Shaping a nanobody for a HicA family toxin

How can one binder satisfy a surface where charged, aromatic and oily side chains lie close together? Charges and polar groups need partners to replace the water they lose, while rings and hydrocarbon chains need a close fit. That is the problem posed by this site on a HicA family toxin, part of a toxin-antitoxin system from Actinomycetes.

Target sequence: MTKRKDLIKTLSKHAQDNGLNMRVTEGKNHTRIWIGDKYTTIPRHTEIPNQFAKAILKQIGIEP

Starting nanobody: QVQLVESGGGSVQAGGSLRLSCAASGSISSFDMMGWYRQAPGKQRELVAAILSDGTLKYADFVKGRFTISRDNAKNTVYLQMNSLKPEDTAVYYCKAQEPLILGIYLLDKYWGQGTQVTVSS

Predicted structure:
Amino acid sequence: MTKRKDLIKTLSKHAQDNGLNMRVTEGKNHTRIWIGDKYTTIPRHTEIPNQFAKAILKQIGIEP
Amino acid sequence: QVQLVESGGGSVQAGGSLRLSCAASGSISSFDMMGWYRQAPGKQRELVAAILSDGTLKYADFVKGRFTISRDNAKNTVYLQMNSLKPEDTAVYYCKAQEPLILGIYLLDKYWGQGTQVTVSS
Repeated sequence: MTKRKDLIKTLSKHAQDNGLNMRVTEGKNHTRIWIGDKYTTIPRHTEIPNQFAKAILKQIGIEP
Repeated sequence: QVQLVESGGGSVQAGGSLRLSCAASGSISSFDMMGWYRQAPGKQRELVAAILSDGTLKYADFVKGRFTISRDNAKNTVYLQMNSLKPEDTAVYYCKAQEPLILGIYLLDKYWGQGTQVTVSS
């Protein structure tokens, strides 16, 4: 399991390291995230299955 | 499998208008994001506009109110109305659709159309 807060920190560091804008918008069932021109969503659960977290990272262009 | 088919591209004079359409083979309400990207020769593909499943809109800064994204769920189609076109808008325009990530089912597919050429002459 991956903590939601740690995943968000990883995404934020990626945006910082690459000089990309990061925008976070809370939705009804998920959090919507733009990093530069790339879009992903994160469940609102405190803990996220590891495969799901890897998929989110891949959508943003972060390869494990 | 979902197919995205763009139409409406072509050649226009600067200041002209075009309306791009992107028809999906499946219901567009199942996508969390649909959008338009463009790629000019020798440049990276860049976001133009996106519409999210909740109706939220995102436009690139260079759009500056000239383009409008919209969707028609009954026709499974997303539109890009392009007004006040400039020569720098010349590019291949691609439609993109992105499914939501859902617990228990990891549908990470993102779909691209084949692109439609937009050429704006001086």

Nanobody residues are numbered sequentially along the chain, and CDR1, CDR2 and CDR3 are its binding loops. Every structure, and every gain, loss or tie described here, is a computed estimate rather than a measurement.

The target's strands present Arg23, Arg32, Trp34, Tyr39 and Thr41, its loops add His30, Gly36 and Asp37, and a helical patch offers Phe52, Ala55, Ile56 and Gln59. Each mutant is compared with the current lead, initially the starting nanobody.

What does L103A do in CDR3? It comes out about level in the prediction and is not kept. The binder's Leu103 only grazes the target's Phe52, as does alanine, so trimming it seems to cost little.

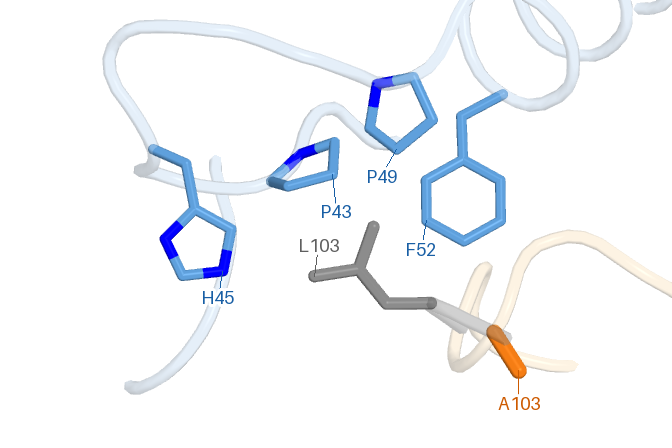
L103A near the target's Pro43, His45, Pro49 and Phe52, with the old side chain gray, the new one orange and target residues blue. Only one of the repeated predictions is pictured each time, with dashes for its possible hydrogen bonds; only those that persist from model to model count as bonds in the text.

How does K110S, also in CDR3, fare? This mutant comes out ahead and becomes the current lead. Neither lysine nor serine holds a steady contact with the target, so the contacts do not explain the predicted gain.

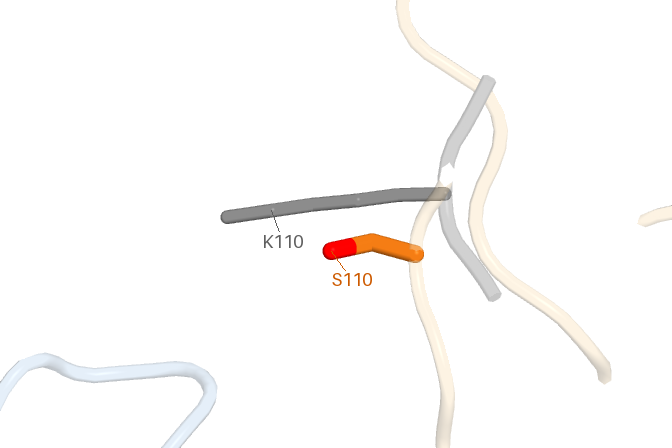
K110S, with no target residue close enough to be drawn.

What happens when D32V in CDR1 joins L103M in CDR3? The pair falls behind, with no reliable binding pose predicted. In the lead, the binder's Asp32 forms a salt bridge with the target's Arg32 and both hydrogen-bonds to and rests against Tyr39, while its Leu103 now lies against the target's Phe52. Valine can supply neither the charge nor the hydrogen bond, a plausible cause, though the two swaps cannot be separated here.

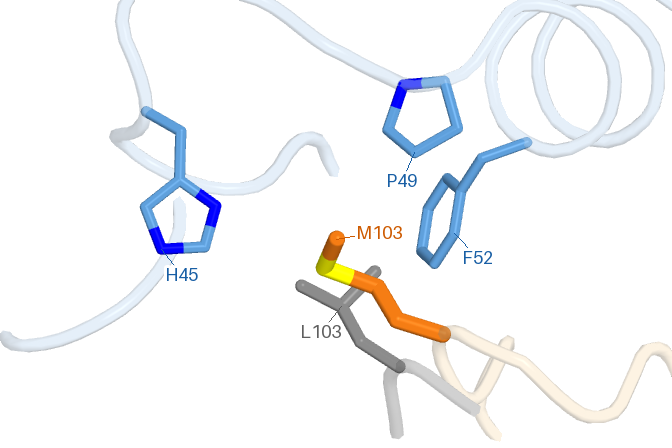
L103M beside the target's His45, Pro49 and Phe52.

What about L52E in CDR2? The prediction is roughly a tie, and leucine stays. The binder's Leu52 sits against the target's Arg32 and Tyr39, whereas glutamate forms salt bridges with Arg23 and Arg32 and a hydrogen bond to Trp34. Other contacts shift too, and the binder's Asp32 and Ser53 lose their bonds to the target's Arg32. The new charge pairing may simply replace interactions already there.

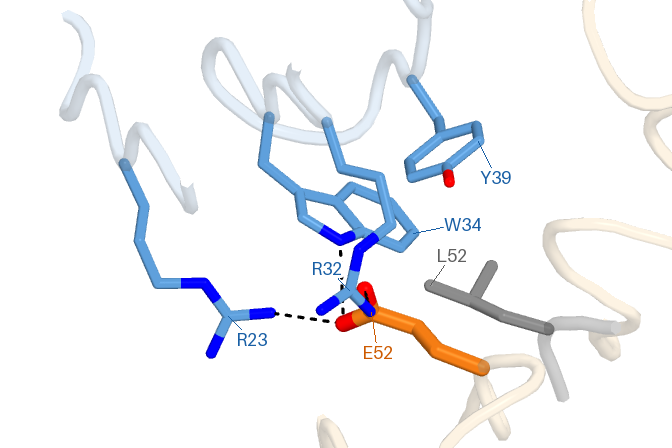
L52E among the target's Arg23, Arg32, Trp34 and Tyr39.

How do D32E in CDR1 and K58R in CDR2 do together? They come out ahead in the prediction, and both enter the current lead. The binder's longer Glu32 keeps aspartate's contacts with the target's Arg32 and Tyr39 and also reaches Thr41. Its Arg58 lies against the target's Trp34, as lysine did, and adds a hydrogen bond to the backbone of Gly36, though it also presses close to the like-charged Arg23. The binder's Gln98 gains a hydrogen bond to the target's Gln59. Either swap, or both, could account for the gain.

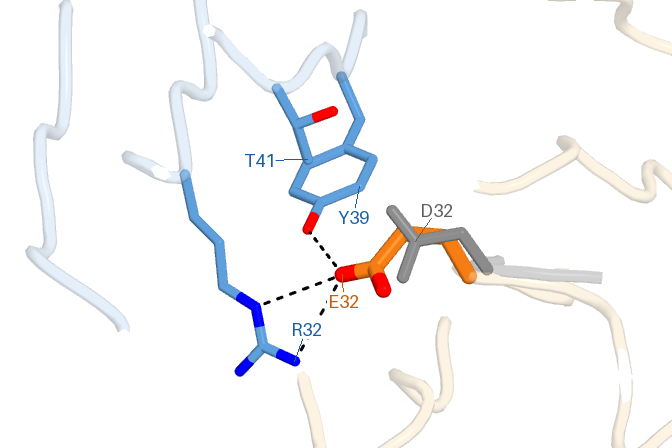
D32E with the target's Arg32, Tyr39 and Thr41.

What does an aromatic ring do in CDR2, with L52F? The mutant lands far behind, and no dependable pose emerges. Leucine fits against the target's Arg32 and Tyr39, and the larger, rigid ring may be too bulky for that space.

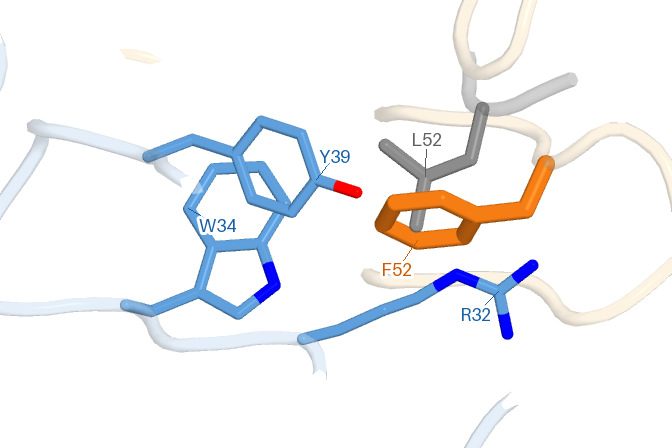
L52F near the target's Arg32, Trp34 and Tyr39.

Where does E32T leave CDR1? It comes out behind the lead. Threonine only brushes the target's Tyr39, giving up glutamate's salt bridge to Arg32, hydrogen bond to Tyr39 and contact with Thr41. The binder's Leu52 and Ser53 also lose hold of the target's Arg32, suggesting that the acid helps position this arginine for its neighbours.

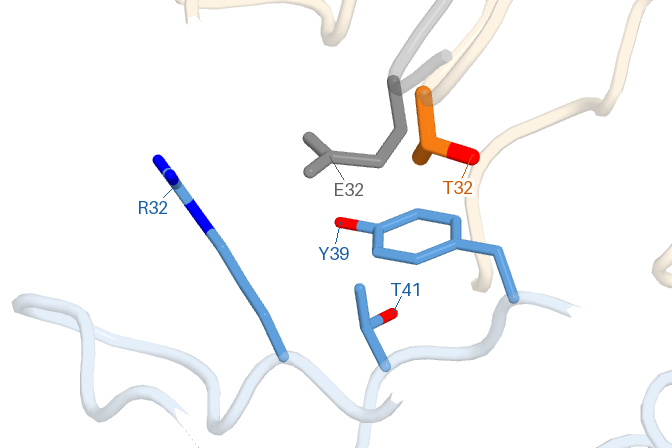
E32T with the target's Arg32, Tyr39 and Thr41.

What follows from E99N in CDR3? The prediction puts it far ahead, making it the current lead. The binder's Glu99 has no stable partner, but asparagine hydrogen-bonds to the target's Thr41 and Gln59. A short, neutral amide can both donate and accept hydrogen bonds, which probably suits these uncharged partners. Nearby, the binder's Tyr106 gains contact with the target's His30, and its Leu108 takes over from Leu101 against Phe52.

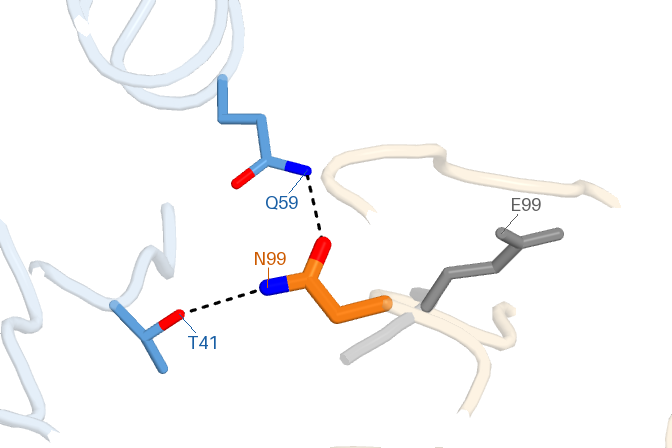
E99N with the target's Thr41 and Gln59.

How does CDR2 respond to L52N with R58K? This mutant trails the lead in the prediction. The binder's Asn52 still touches the target's Arg32 but trades packing against Tyr39 for a hydrogen bond. Its Lys58 stays on Trp34 and near the positive Arg23, without arginine's bond to the Gly36 backbone. Either loss could matter.

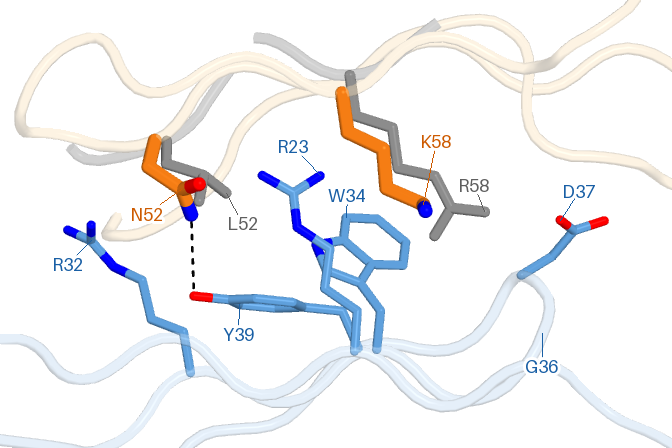
R58K and L52N with the target's Arg23, Arg32, Trp34, Gly36, Asp37 and Tyr39.

What is the effect of D109H in CDR3? The prediction hardly moves, and the lead is unchanged. Aspartate and histidine each just skim the target's Gln59, so this position appears peripheral.

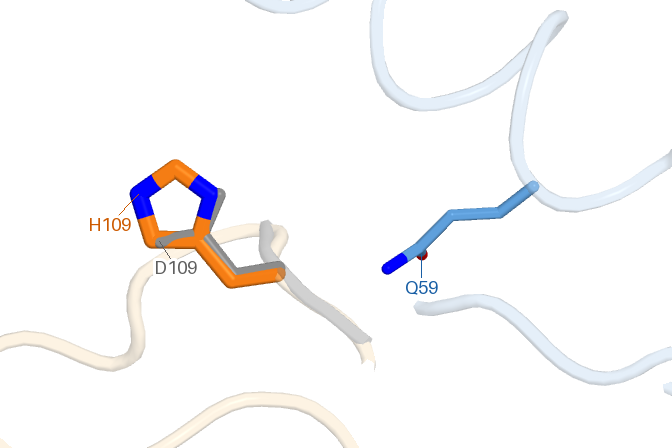
D109H near the target's Gln59.

And A50K in CDR2? It comes out far behind, without a trustworthy pose. The binder's small Ala50 sits directly against the target's Trp34, where a long, charged lysine probably finds neither room nor a partner.

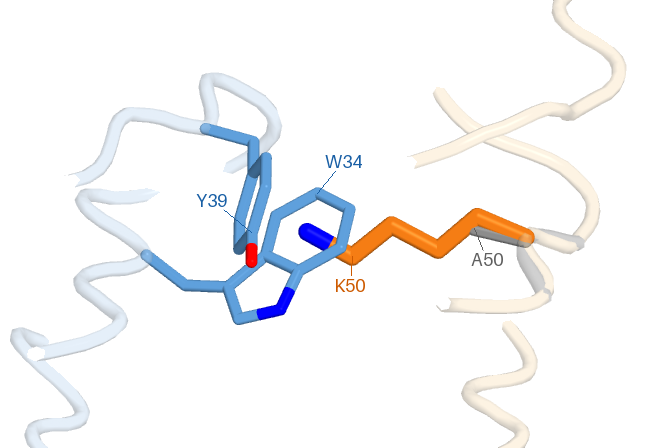
A50K laid onto the earlier design's pose, beside the target's Trp34 and Tyr39.

What does R58G do in the same loop? The prediction drops far below the lead. The binder's Arg58 covers the target's Trp34 and bonds to the Gly36 backbone, while glycine makes no lasting contact. Those interactions seem worth more than any relief from the repulsion by Arg23, although glycine may also loosen the binder's backbone.

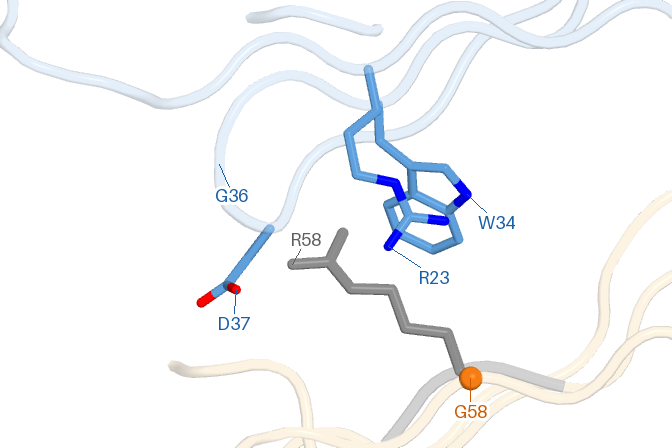
R58G with the target's Arg23, Trp34, Gly36 and Asp37.

How does L52A compare in CDR2? It finishes far behind. Alanine still touches the target's Arg32 but no longer reaches Tyr39, and the binder's Ser53 loses its hydrogen bond to that arginine. With phenylalanine also far behind and glutamate level, the position seems to need a medium-sized side chain, though not necessarily an oily one.

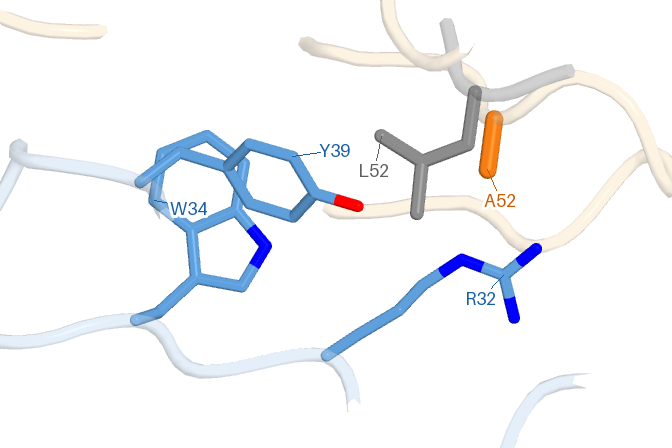
L52A near the target's Arg32, Trp34 and Tyr39.

What comes of M33V in CDR1? This mutant comes out far behind in the prediction. Valine touches the target's Tyr39 just as methionine does, but contacts shift across CDR3. Some are gained, while the binder's Gln98 loses the target's Gln59 and its Asn99 loses Thr41. The shorter, branched side chain may seat the binder differently and disturb that polar network.

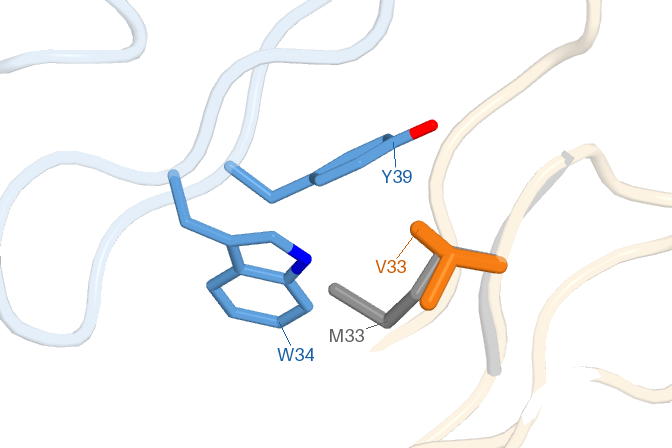
M33V beside the target's Trp34 and Tyr39.

What does L108I change in CDR3? The prediction stays about even, so leucine remains. Both isomers nestle against the target's Phe52, Ala55, Ile56 and Gln59, which suggests that this patch accepts either oily shape. New hydrogen bonds from the binder's Asp109 backbone and Ser110 to Gln59 bring no clear advantage.

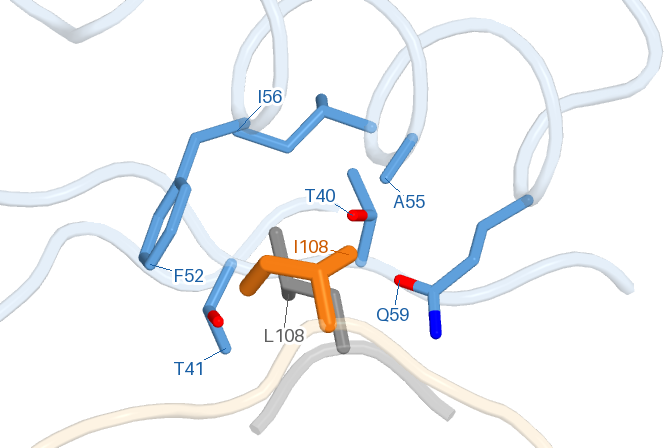
L108I with the target's Thr40, Thr41, Phe52, Ala55, Ile56 and Gln59.

How does N99K fare in CDR3? It falls far behind the lead. Lysine finds no steady partner in place of asparagine's bonds to the target's Thr41 and Gln59, and the binder's Gln98 lets go of Gln59 too. Since glutamate also goes unpaired here, a compact, neutral side chain seems to suit better than a long one of either charge.

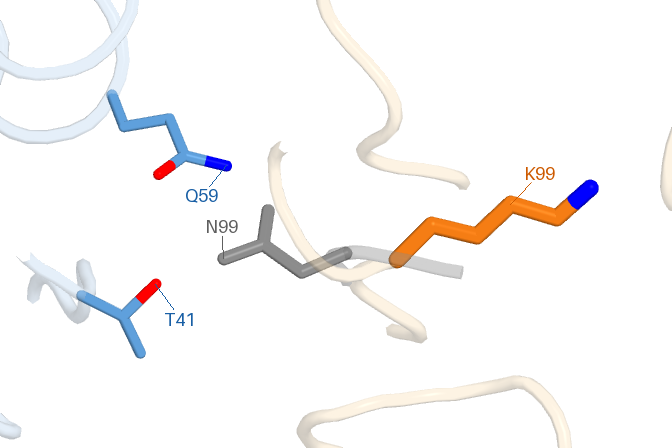
N99K with the target's Thr41 and Gln59.

The best design overall carries D32E, K58R, E99N and K110S. It comes out far ahead of the start in the prediction, with a confidently modelled interface.

Final nanobody: QVQLVESGGGSVQAGGSLRLSCAASGSISSFEMMGWYRQAPGKQRELVAAILSDGTLRYADFVKGRFTISRDNAKNTVYLQMNSLKPEDTAVYYCKAQNPLILGIYLLDSYWGQGTQVTVSS

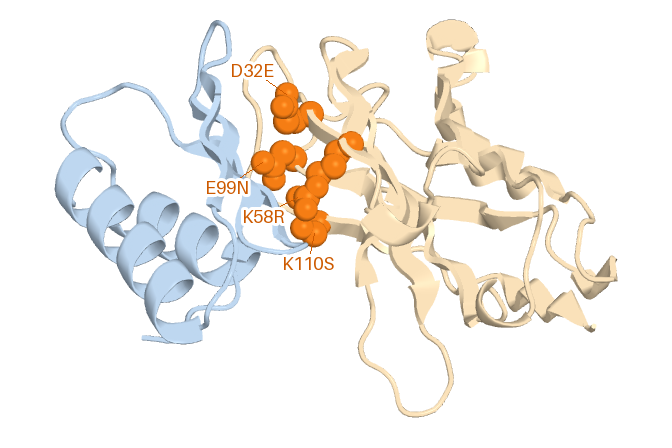
The whole final complex, with the target pale blue, the binder pale orange and the side chains that differ from the start as orange spheres.

What does this target want from a binder? Around the target's Arg32 and Tyr39, the predictions favor an acid at binder position 32, methionine at 33 and a medium-sized residue such as leucine at 52, with Ser53 and Asp54 also engaging the arginine. At the target's Trp34, they favor a small residue at binder position 50 and a long one at 58, where arginine also reaches the Gly36 backbone. The binder's framework Tyr37 and Leu47, never varied, hold the target's Asp37.

In CDR3, the predictions favor asparagine at 99, working beside Gln98 to engage the target's Thr41 and Gln59, and leucine or isoleucine at 108 for the helical patch. Serine at 110 is favored for reasons the contacts leave open, while positions 103 and 109 tolerate the single swaps tried. They disfavor removing the acid at 32, valine at 33, lysine at 50, a bulky ring or tiny side chain at 52, glycine at 58 and a long, charged residue at 99.